Researcher: The target is a B2 protein-like sequence from Dryophthorinae, possibly a single domain: MKLISASFLLVIGFTLIQAQGEIRDEILTHSTHCVGETGADLALVEQARRGVFQDDPNLRSFAFCMSRRLGFQNEAGEIQRELIRERLASLLSADIADQLVKACLIEKATPEETAAAAYRCYYETAPTRVVIF

The starting design is an 85-residue minibinder: SEEAEEEFEEHFELFIEHLKRVAAKVGAKNPKAKEQFAALFAKFFAGVEAADGLPPKERRERVHKLMLELGRQMTAVIKEAKKEQ

Backbone model:
């Protein structure tokens, strides 16, 4: 049994917690910006984080705002499919990323509806949750 | 029921955790917003305490309404803070 194994595992564990905390803080920065931009009700945003999706225009605009800040849609609302695939593959796997892109990145009538539908589909389909709100 | 109470309490804890993190993020850069959030949370928790003693289902419904009101009020504060930048 190596004497430094426990210390090494503690350092790795702390590093992973810090990286996850930094990602959550960046997402929180985008989320607060988008609440201010769209006027989305924070109660509805929190419900969406738990998988309860209200049909609300400001919440759809919030989803589009988040999508733009994350680079998933451009200003015109065009889906950045390869960027999203690469991001999902790095977080999950290439096979799961391909499945999610095919199932969830479907253009709707508006960029706002596209973003909201993609988030709902991702929430319902992905095997694990990554923080995007 | 006991199951409904446990589910509600988990939802309540996650909701408060999330909204407190939002308030901290915005309040760090806007002292006025920080004070407004503190007042909103104080009012919210006073309302939750006033709901003590209600039958369980009625208490959950009352607290849920308070949560919706807090969310709307925090959104208004955030919008105002953004205008000032």
């Amino acid at each position: 049994m190596k004497l430094i194994s426990a210390s090494f595992l503690l350092v790795i564990g702390f590093t992973l917690i810090q990286a996850q905390g930094e990602i959550r803080d960046e997402i929180l920065t985008h989320s607060t910006h988008c609440v201010g931009e769209t006027g989305a009700d924070l109660a509805l945003v929190e419900q969406a984080r738990r998988g309860v999706f209200q049909d609300d225009p400001n919440l759809r605009s919030f989803a589009f705002c988040m999508s733009r800040r994350l680079g998933f849609q451009n200003e015109a609302g065009e889906i950045q499919r390869e960027l999203i695939r690469e991001r999902l593959a790095s977080l999950l796997s290439a096979d799961i990323a391909d499945q999610l892109v095919k199932a969830c990145l479907i253009e709707k009538a508006t960029p706002e509806e596209t973003a909201a539908a993609a988030y709902r589909c991702y929430y319902e389909t992905a095997p694990t949750r990554v923080v995007i709100f | 029921s006991e199951e409904a109470e446990e589910e509600f309490e988990e939802h309540f804890e996650l909701f408060i955790e999330h909204l407190k993190r939002v308030a901290a993020k915005v309040g760090a850069k806007n002292p006025k917003a920080k004070e407004q959030f503190a007042a909103l949370f104080a009012k919210f928790f006073a309302g939750v305490e006033a709901a003590d003693g209600l039958p369980p289902k009625e208490r959950r419904e009352r607290v849920h309404k308070l949560m919706l009101e807090l969310g709307r009020q925090m959104t208004a504060v955030i919008k105002e803070a953004k205008k000032e930048q």

Where do they meet?

Modeller: The binder's first and third helices lie against a mostly helical surface, where the target's nonpolar Leu28, Val35 and Leu42 sit among charged residues such as Arg24, Glu46, Arg49 and Arg50. All structures and outcomes here come from computed predictions, with nothing measured in a lab.

Researcher: In the binder's first helix, Arg21 sits near a like charge, the target's Arg24. What does R21E do?

Modeller: The mutant scores level with the start, which remains the working design. Glu21 rests against the target's Leu28. Reversing the charge should remove any repulsion from Arg24, so that repulsion probably costs little.

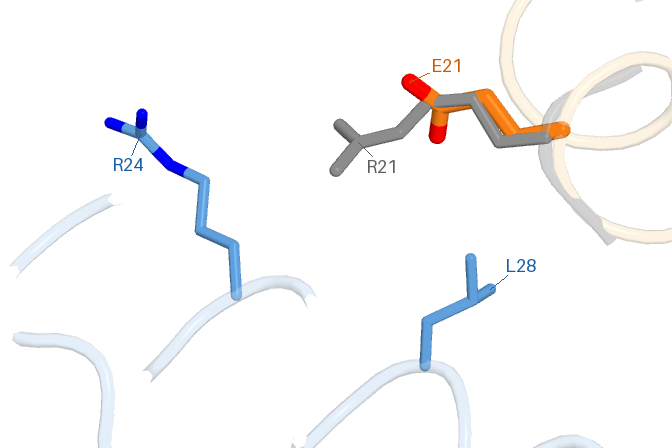
R21E is shown with the old side chain in gray, the new one in orange, and target residues Arg24 and Leu28 in blue. Only one of the repeated predictions is pictured each time, with dashes for its possible hydrogen bonds; the discussion ignores those that don't recur across predictions.

Researcher: On the third helix, binder Arg72 touches the target's Asp41 and makes a backbone hydrogen bond to it. How does R72Y fare?

Modeller: The modelled interaction is about unchanged, so arginine stays. Tyrosine loses the packing but keeps the hydrogen bond, which suggests that the positive charge is dispensable.

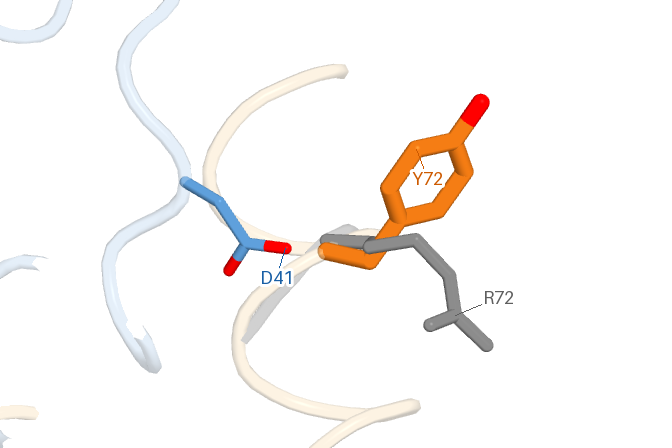
R72Y is shown beside the target's Asp41.

Researcher: Phe15, in the binder's first helix, lies against the target's Ala43 and Glu46. What about F15R?

Modeller: It underperforms in silico and is dropped. Arg15 still reaches Glu46, but leaves Ala43 and meets the target's Arg50. Losing the ring and bringing two positive charges together may both contribute.

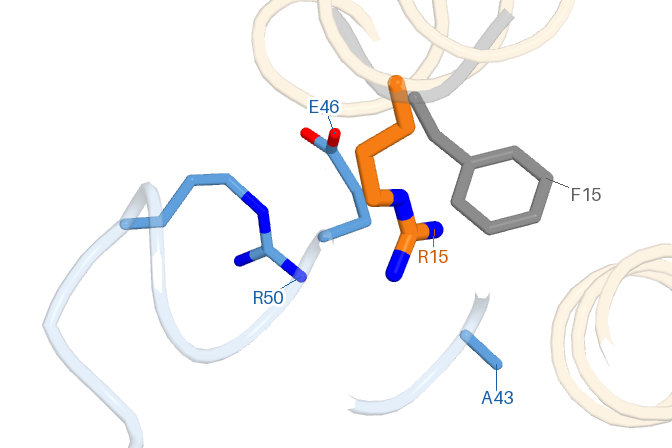
F15R is shown with target residues Ala43, Glu46 and Arg50.

Researcher: And if that same ring gives way to isoleucine, in F15I?

Modeller: The predicted loss is large, and Phe15 stays. No reliable pose emerges, so there are no new contacts to interpret. Hydrophobicity alone seems insufficient here, and a short, branched side chain may lack the reach of phenylalanine or arginine.

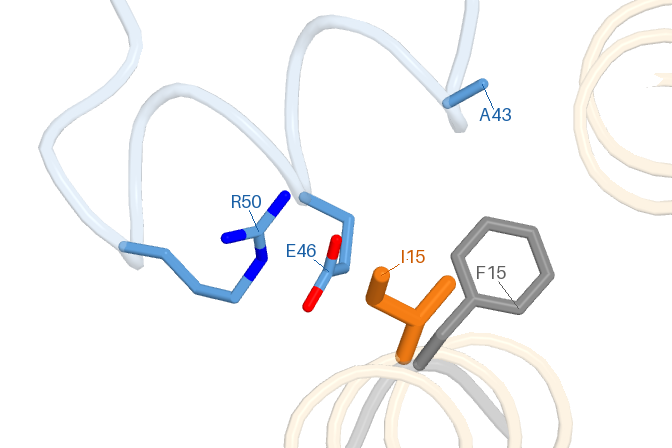
F15I is laid onto the earlier design's pose, near target residues Ala43, Glu46 and Arg50.

Researcher: Back at binder Arg72, next to the target's Asp41, what happens with R72F?

Modeller: This mutant scores far below the working design and is discarded. It cannot be placed on the target with confidence. The tolerated tyrosine differs only by a hydroxyl, so a polar group may matter, but the contacts do not explain so large a gap.

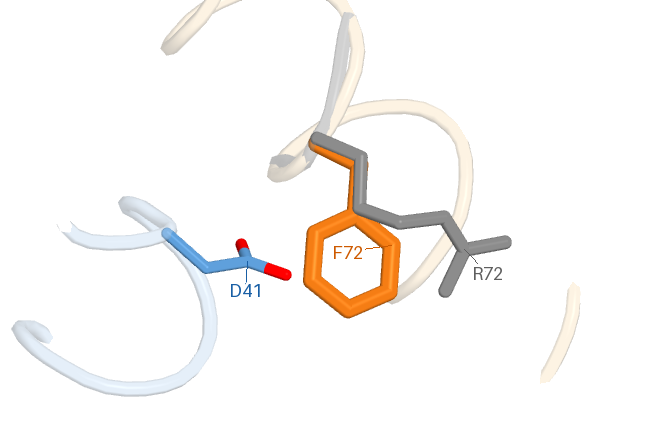
R72F is laid onto the earlier design's pose, beside the target's Asp41.

Researcher: His18, in the binder's first helix, contacts the target's Glu46 and Arg49. What comes of H18L?

Modeller: It outperforms the start in silico and becomes the working design. The pose shifts, and Leu18 settles against the target's Ser31, Thr32 and Leu42. Binder Leu14 now reaches target Arg24 and Leu28, and binder Glu17 also meets Leu28. In exchange, binder His11 loses its hydrogen bond to target Arg50, while binder Phe15 and Val22 leave target Ala43 and Leu42, respectively. Leucine plausibly prefers this uncharged patch, though the benefit may come from the whole rearrangement.

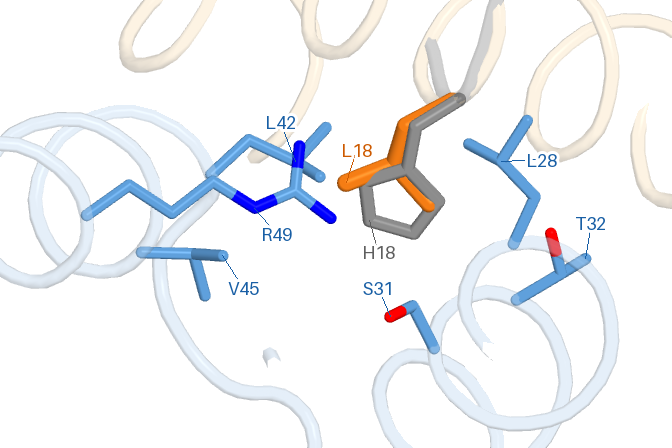
H18L is shown with the old binder laid onto the new pose, among target residues Leu28, Ser31, Thr32, Leu42, Val45 and Arg49.

Researcher: Gly71, in the binder's third helix, only grazes the target's Asp41, Leu42 and Ala43. What does G71A do?

Modeller: It scores about the same as the H18L design and is not kept. The new methyl meets Leu42 and Ala43, and binder His11 gains hydrogen bonds to target Glu46 and Arg49. However, binder Leu18 loses target Leu42, and binder Leu68 loses target Gln47, so the changes may cancel.

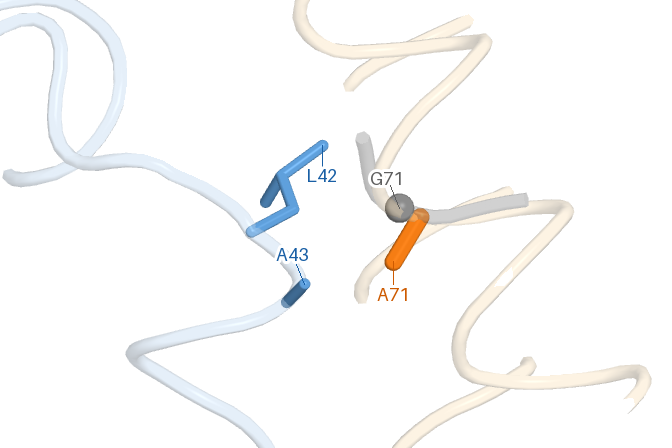
G71A is shown with target residues Leu42 and Ala43.

Researcher: Early in the first helix, binder Phe8 brushes the target's Arg50. How about F8D?

Modeller: There is no clear predicted change, and Phe8 stays. Asp8 forms a salt bridge with Arg50, while binder His64 loses its hydrogen bond and packing with target Glu46. That loss may offset the new charge pair.

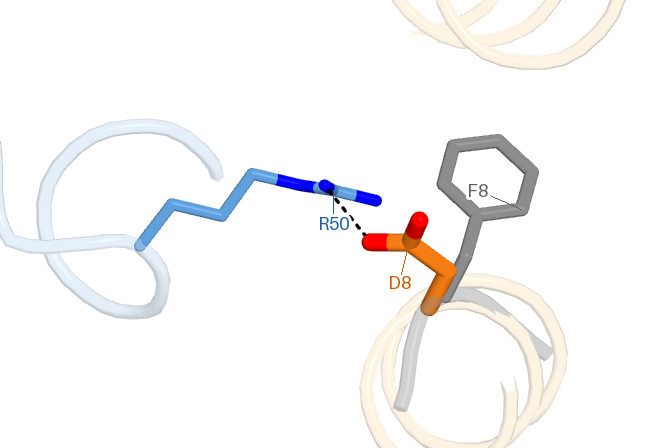
F8D is shown beside the target's Arg50.

Researcher: What if binder Gly71, with its faint contact along target residues 41 to 43, takes the replacement G71M?

Modeller: The modelled interaction gets much weaker, so glycine remains. Methionine presses on the target's Leu42, Ala43 and Glu46. Binder Phe15 and Arg21 find new contacts, but binder Leu18 loses Leu42, and binder His64 and Leu68 lose their packing on Glu46. The added bulk probably disturbs the surrounding fit.

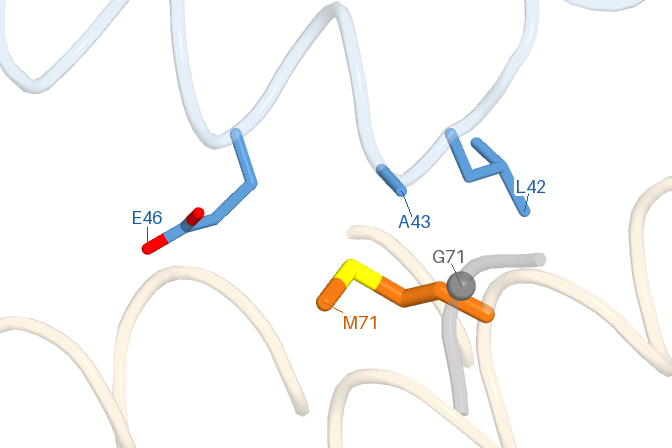
G71M is shown with target residues Leu42, Ala43 and Glu46.

Researcher: Glu10, in the binder's first helix, has only marginal contact with the target's Arg24. What follows from E10A?

Modeller: The mutant is on a par with the working design in silico and is set aside. Ala10 has no consistent partner, and binder His64 comes away from target Arg50. Glu10 apparently contributes little in this design.

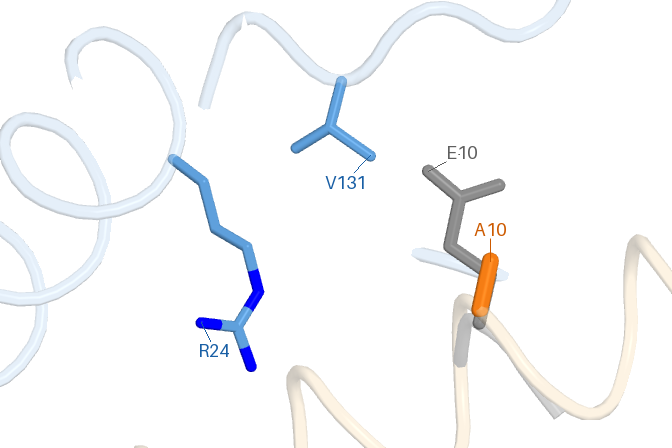
E10A is shown with target residues Arg24 and Val131.

Researcher: Binder Gly71 again, just within reach of the target's Asp41, Leu42 and Ala43: what does G71T give?

Modeller: A far poorer predicted binder, which is dropped. Threonine contacts Leu42 and Ala43, but the pose shifts, and binder Leu18, His64 and Leu68 lose packing on target Leu42, Glu46 and Ala43, respectively. Taken with alanine and methionine, this suggests room for a methyl group and little more.

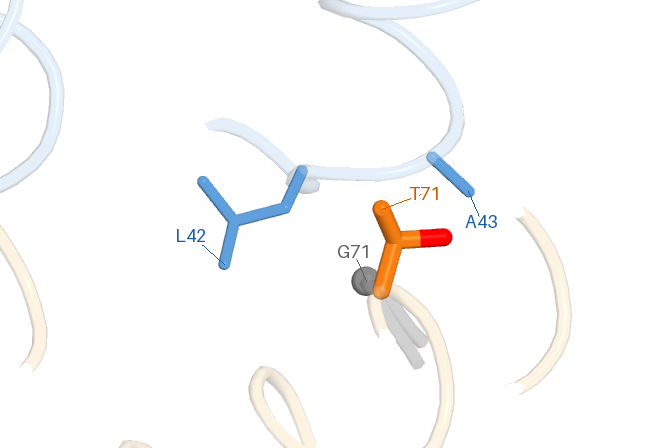
G71T is shown with target residues Leu42 and Ala43.

Researcher: In the first helix, binder Glu13 forms a salt bridge with the target's Arg24. What about E13D?

Modeller: Predicted binding holds steady, and Glu13 is retained. The shorter aspartate has a backbone hydrogen bond to Arg24 in place of the bridge. Either that compensates, or the bridge matters little.

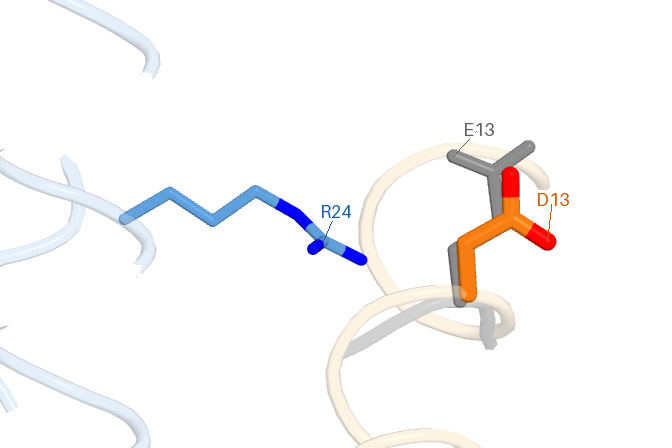
E13D is shown beside the target's Arg24.

Researcher: Its neighbor, binder Leu14, lies against the target's Arg24, Leu28, Arg49 and Val131. How does L14I compare?

Modeller: It scores alongside the working design and is not adopted. Isoleucine keeps both arginine contacts but gives up Leu28 and Val131, so leucine's contact with those two may be worth little.

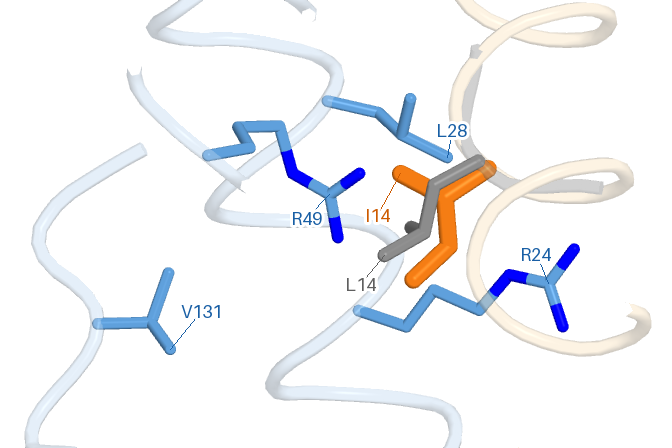
L14I is shown with target residues Arg24, Leu28, Arg49 and Val131.

Researcher: E13Q removes the charge that binder Glu13 pairs with the target's Arg24. What is the result?

Modeller: Neither a predicted gain nor a loss, so the working design stands. Gln13 hardly reaches Arg24. Together with E13D, this suggests that the salt bridge is dispensable, perhaps because water competes well for both charges.

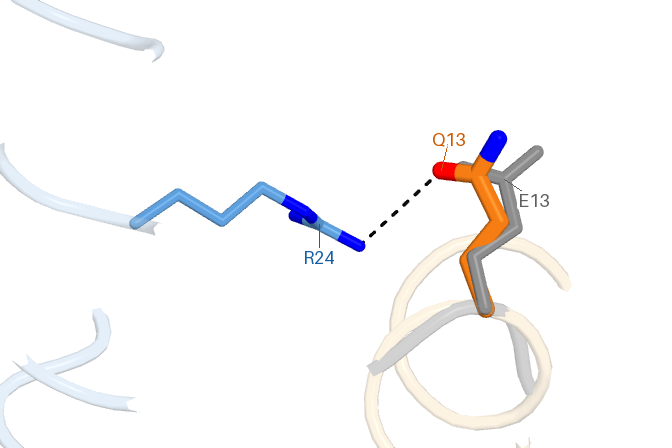
E13Q is shown beside the target's Arg24.

Researcher: And L14F, where the binder's leucine meets target Arg24, Leu28, Arg49 and Val131?

Modeller: The modelled interaction gets stronger, making H18L+L14F the working design. Phe14 keeps Arg24, Leu28 and Arg49, and trades Val131 for the target's Ile27. Binder Glu10 also gains a salt bridge to Arg49. The broad ring probably fills the space between the nonpolar residues and the arginine side chains better than leucine or isoleucine does.

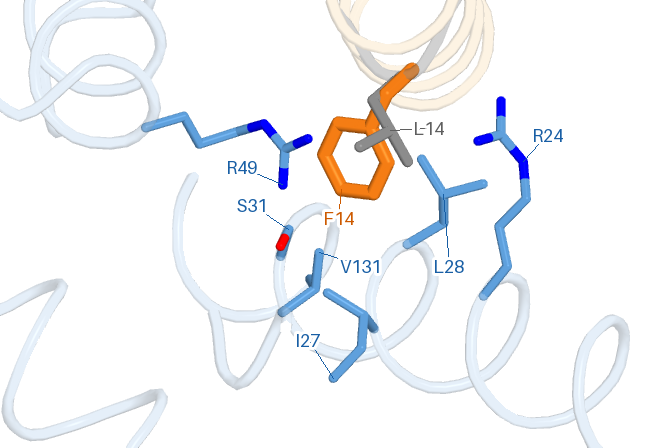
L14F is shown with target residues Arg24, Ile27, Leu28, Ser31, Arg49 and Val131.

Researcher: In this design, Ile78 on the binder's third helix just skims the target's Leu42. What does I78K do?

Modeller: It makes little difference in silico and is not carried forward. Lys78 lies against target Val35 and hydrogen bonds to its backbone. Binder Val22 moves from target Thr32 and Val35 to Leu42, which binder Met74 leaves. This looks like an even exchange of contacts.

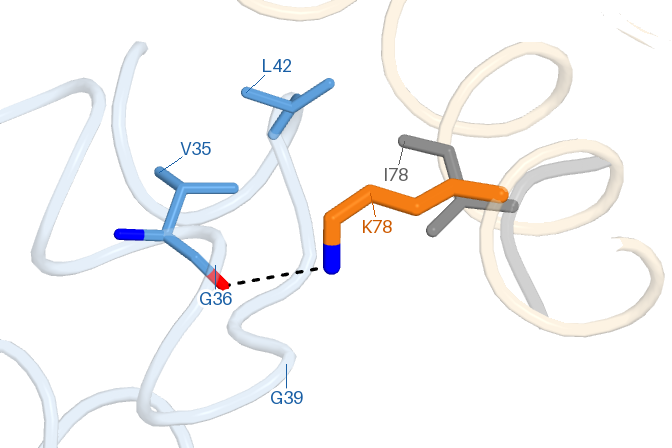
I78K is shown with target residues Val35, Gly36, Gly39 and Leu42.

Researcher: Binder Phe14 sits among the target's Arg24, Ile27, Leu28 and Arg49. How does F14Y fare?

Modeller: It is a comparable predicted binder, so Phe14 stays. Tyrosine adds a hydrogen bond to target Ser31 and loses Arg24, keeping the other contacts. The aromatic ring that both share is probably what counts.

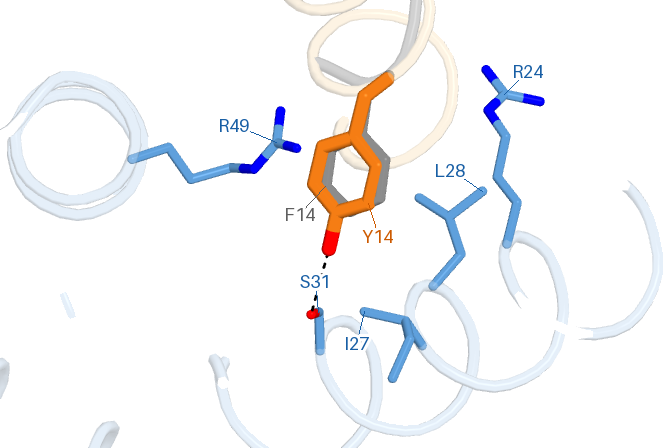
F14Y is shown with target residues Arg24, Ile27, Leu28, Ser31 and Arg49.

Researcher: Val22, in the binder's first helix, rests on the target's Thr32 and Val35. What about V22I?

Modeller: The mutant scores much like the working design, and valine stays. Ile22 keeps both contacts and extends to target Leu42, while binder Arg21 loses its packing on Thr32. The extra carbon seems to fit without a net benefit.

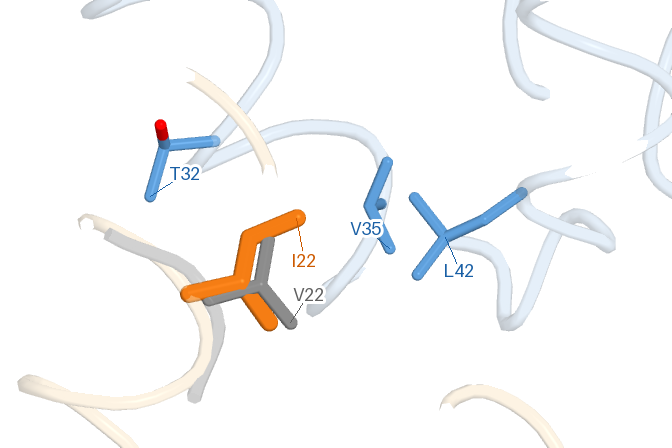
V22I is shown with target residues Thr32, Val35 and Leu42.

Researcher: Which design is best overall?

Modeller: H18L+L14F, which scores far above the start and has a confidently predicted interface. Its sequence is: SEEAEEEFEEHFEFFIELLKRVAAKVGAKNPKAKEQFAALFAKFFAGVEAADGLPPKERRERVHKLMLELGRQMTAVIKEAKKEQ

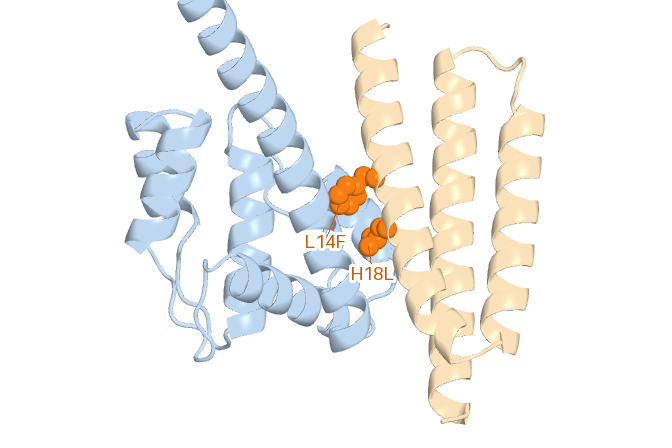
The final complex is shown with the target in pale blue, the binder in pale orange, and the H18L+L14F side chains as orange spheres.

Researcher: What does this target want from a binder?

Modeller: The predictions favor an aromatic ring at binder position 14, against the target's Ile27, Leu28 and Arg49, and leucine at 18, against its Ser31 and Thr32. They also favor keeping binder Phe15 beside target Glu46, with valine or isoleucine at 22 over target Thr32 and Val35.

On the third helix, binder His64 and Leu68 sit against target Glu46, while binder Met74 and Thr75 engage target Leu42, although no replacement tests those four directly. Binder Glu7, Glu10 and Arg21 form salt bridges in the final model, but adding a bridge at 8 or removing one at 13 leaves predicted binding about the same.

The predictions disfavor anything larger than alanine at binder position 71, judging by threonine and methionine, as well as arginine or isoleucine at 15 and phenylalanine at 72. Overall, they favor well-fitted nonpolar side chains on the first helix, with room for the third helix to lie close to the target.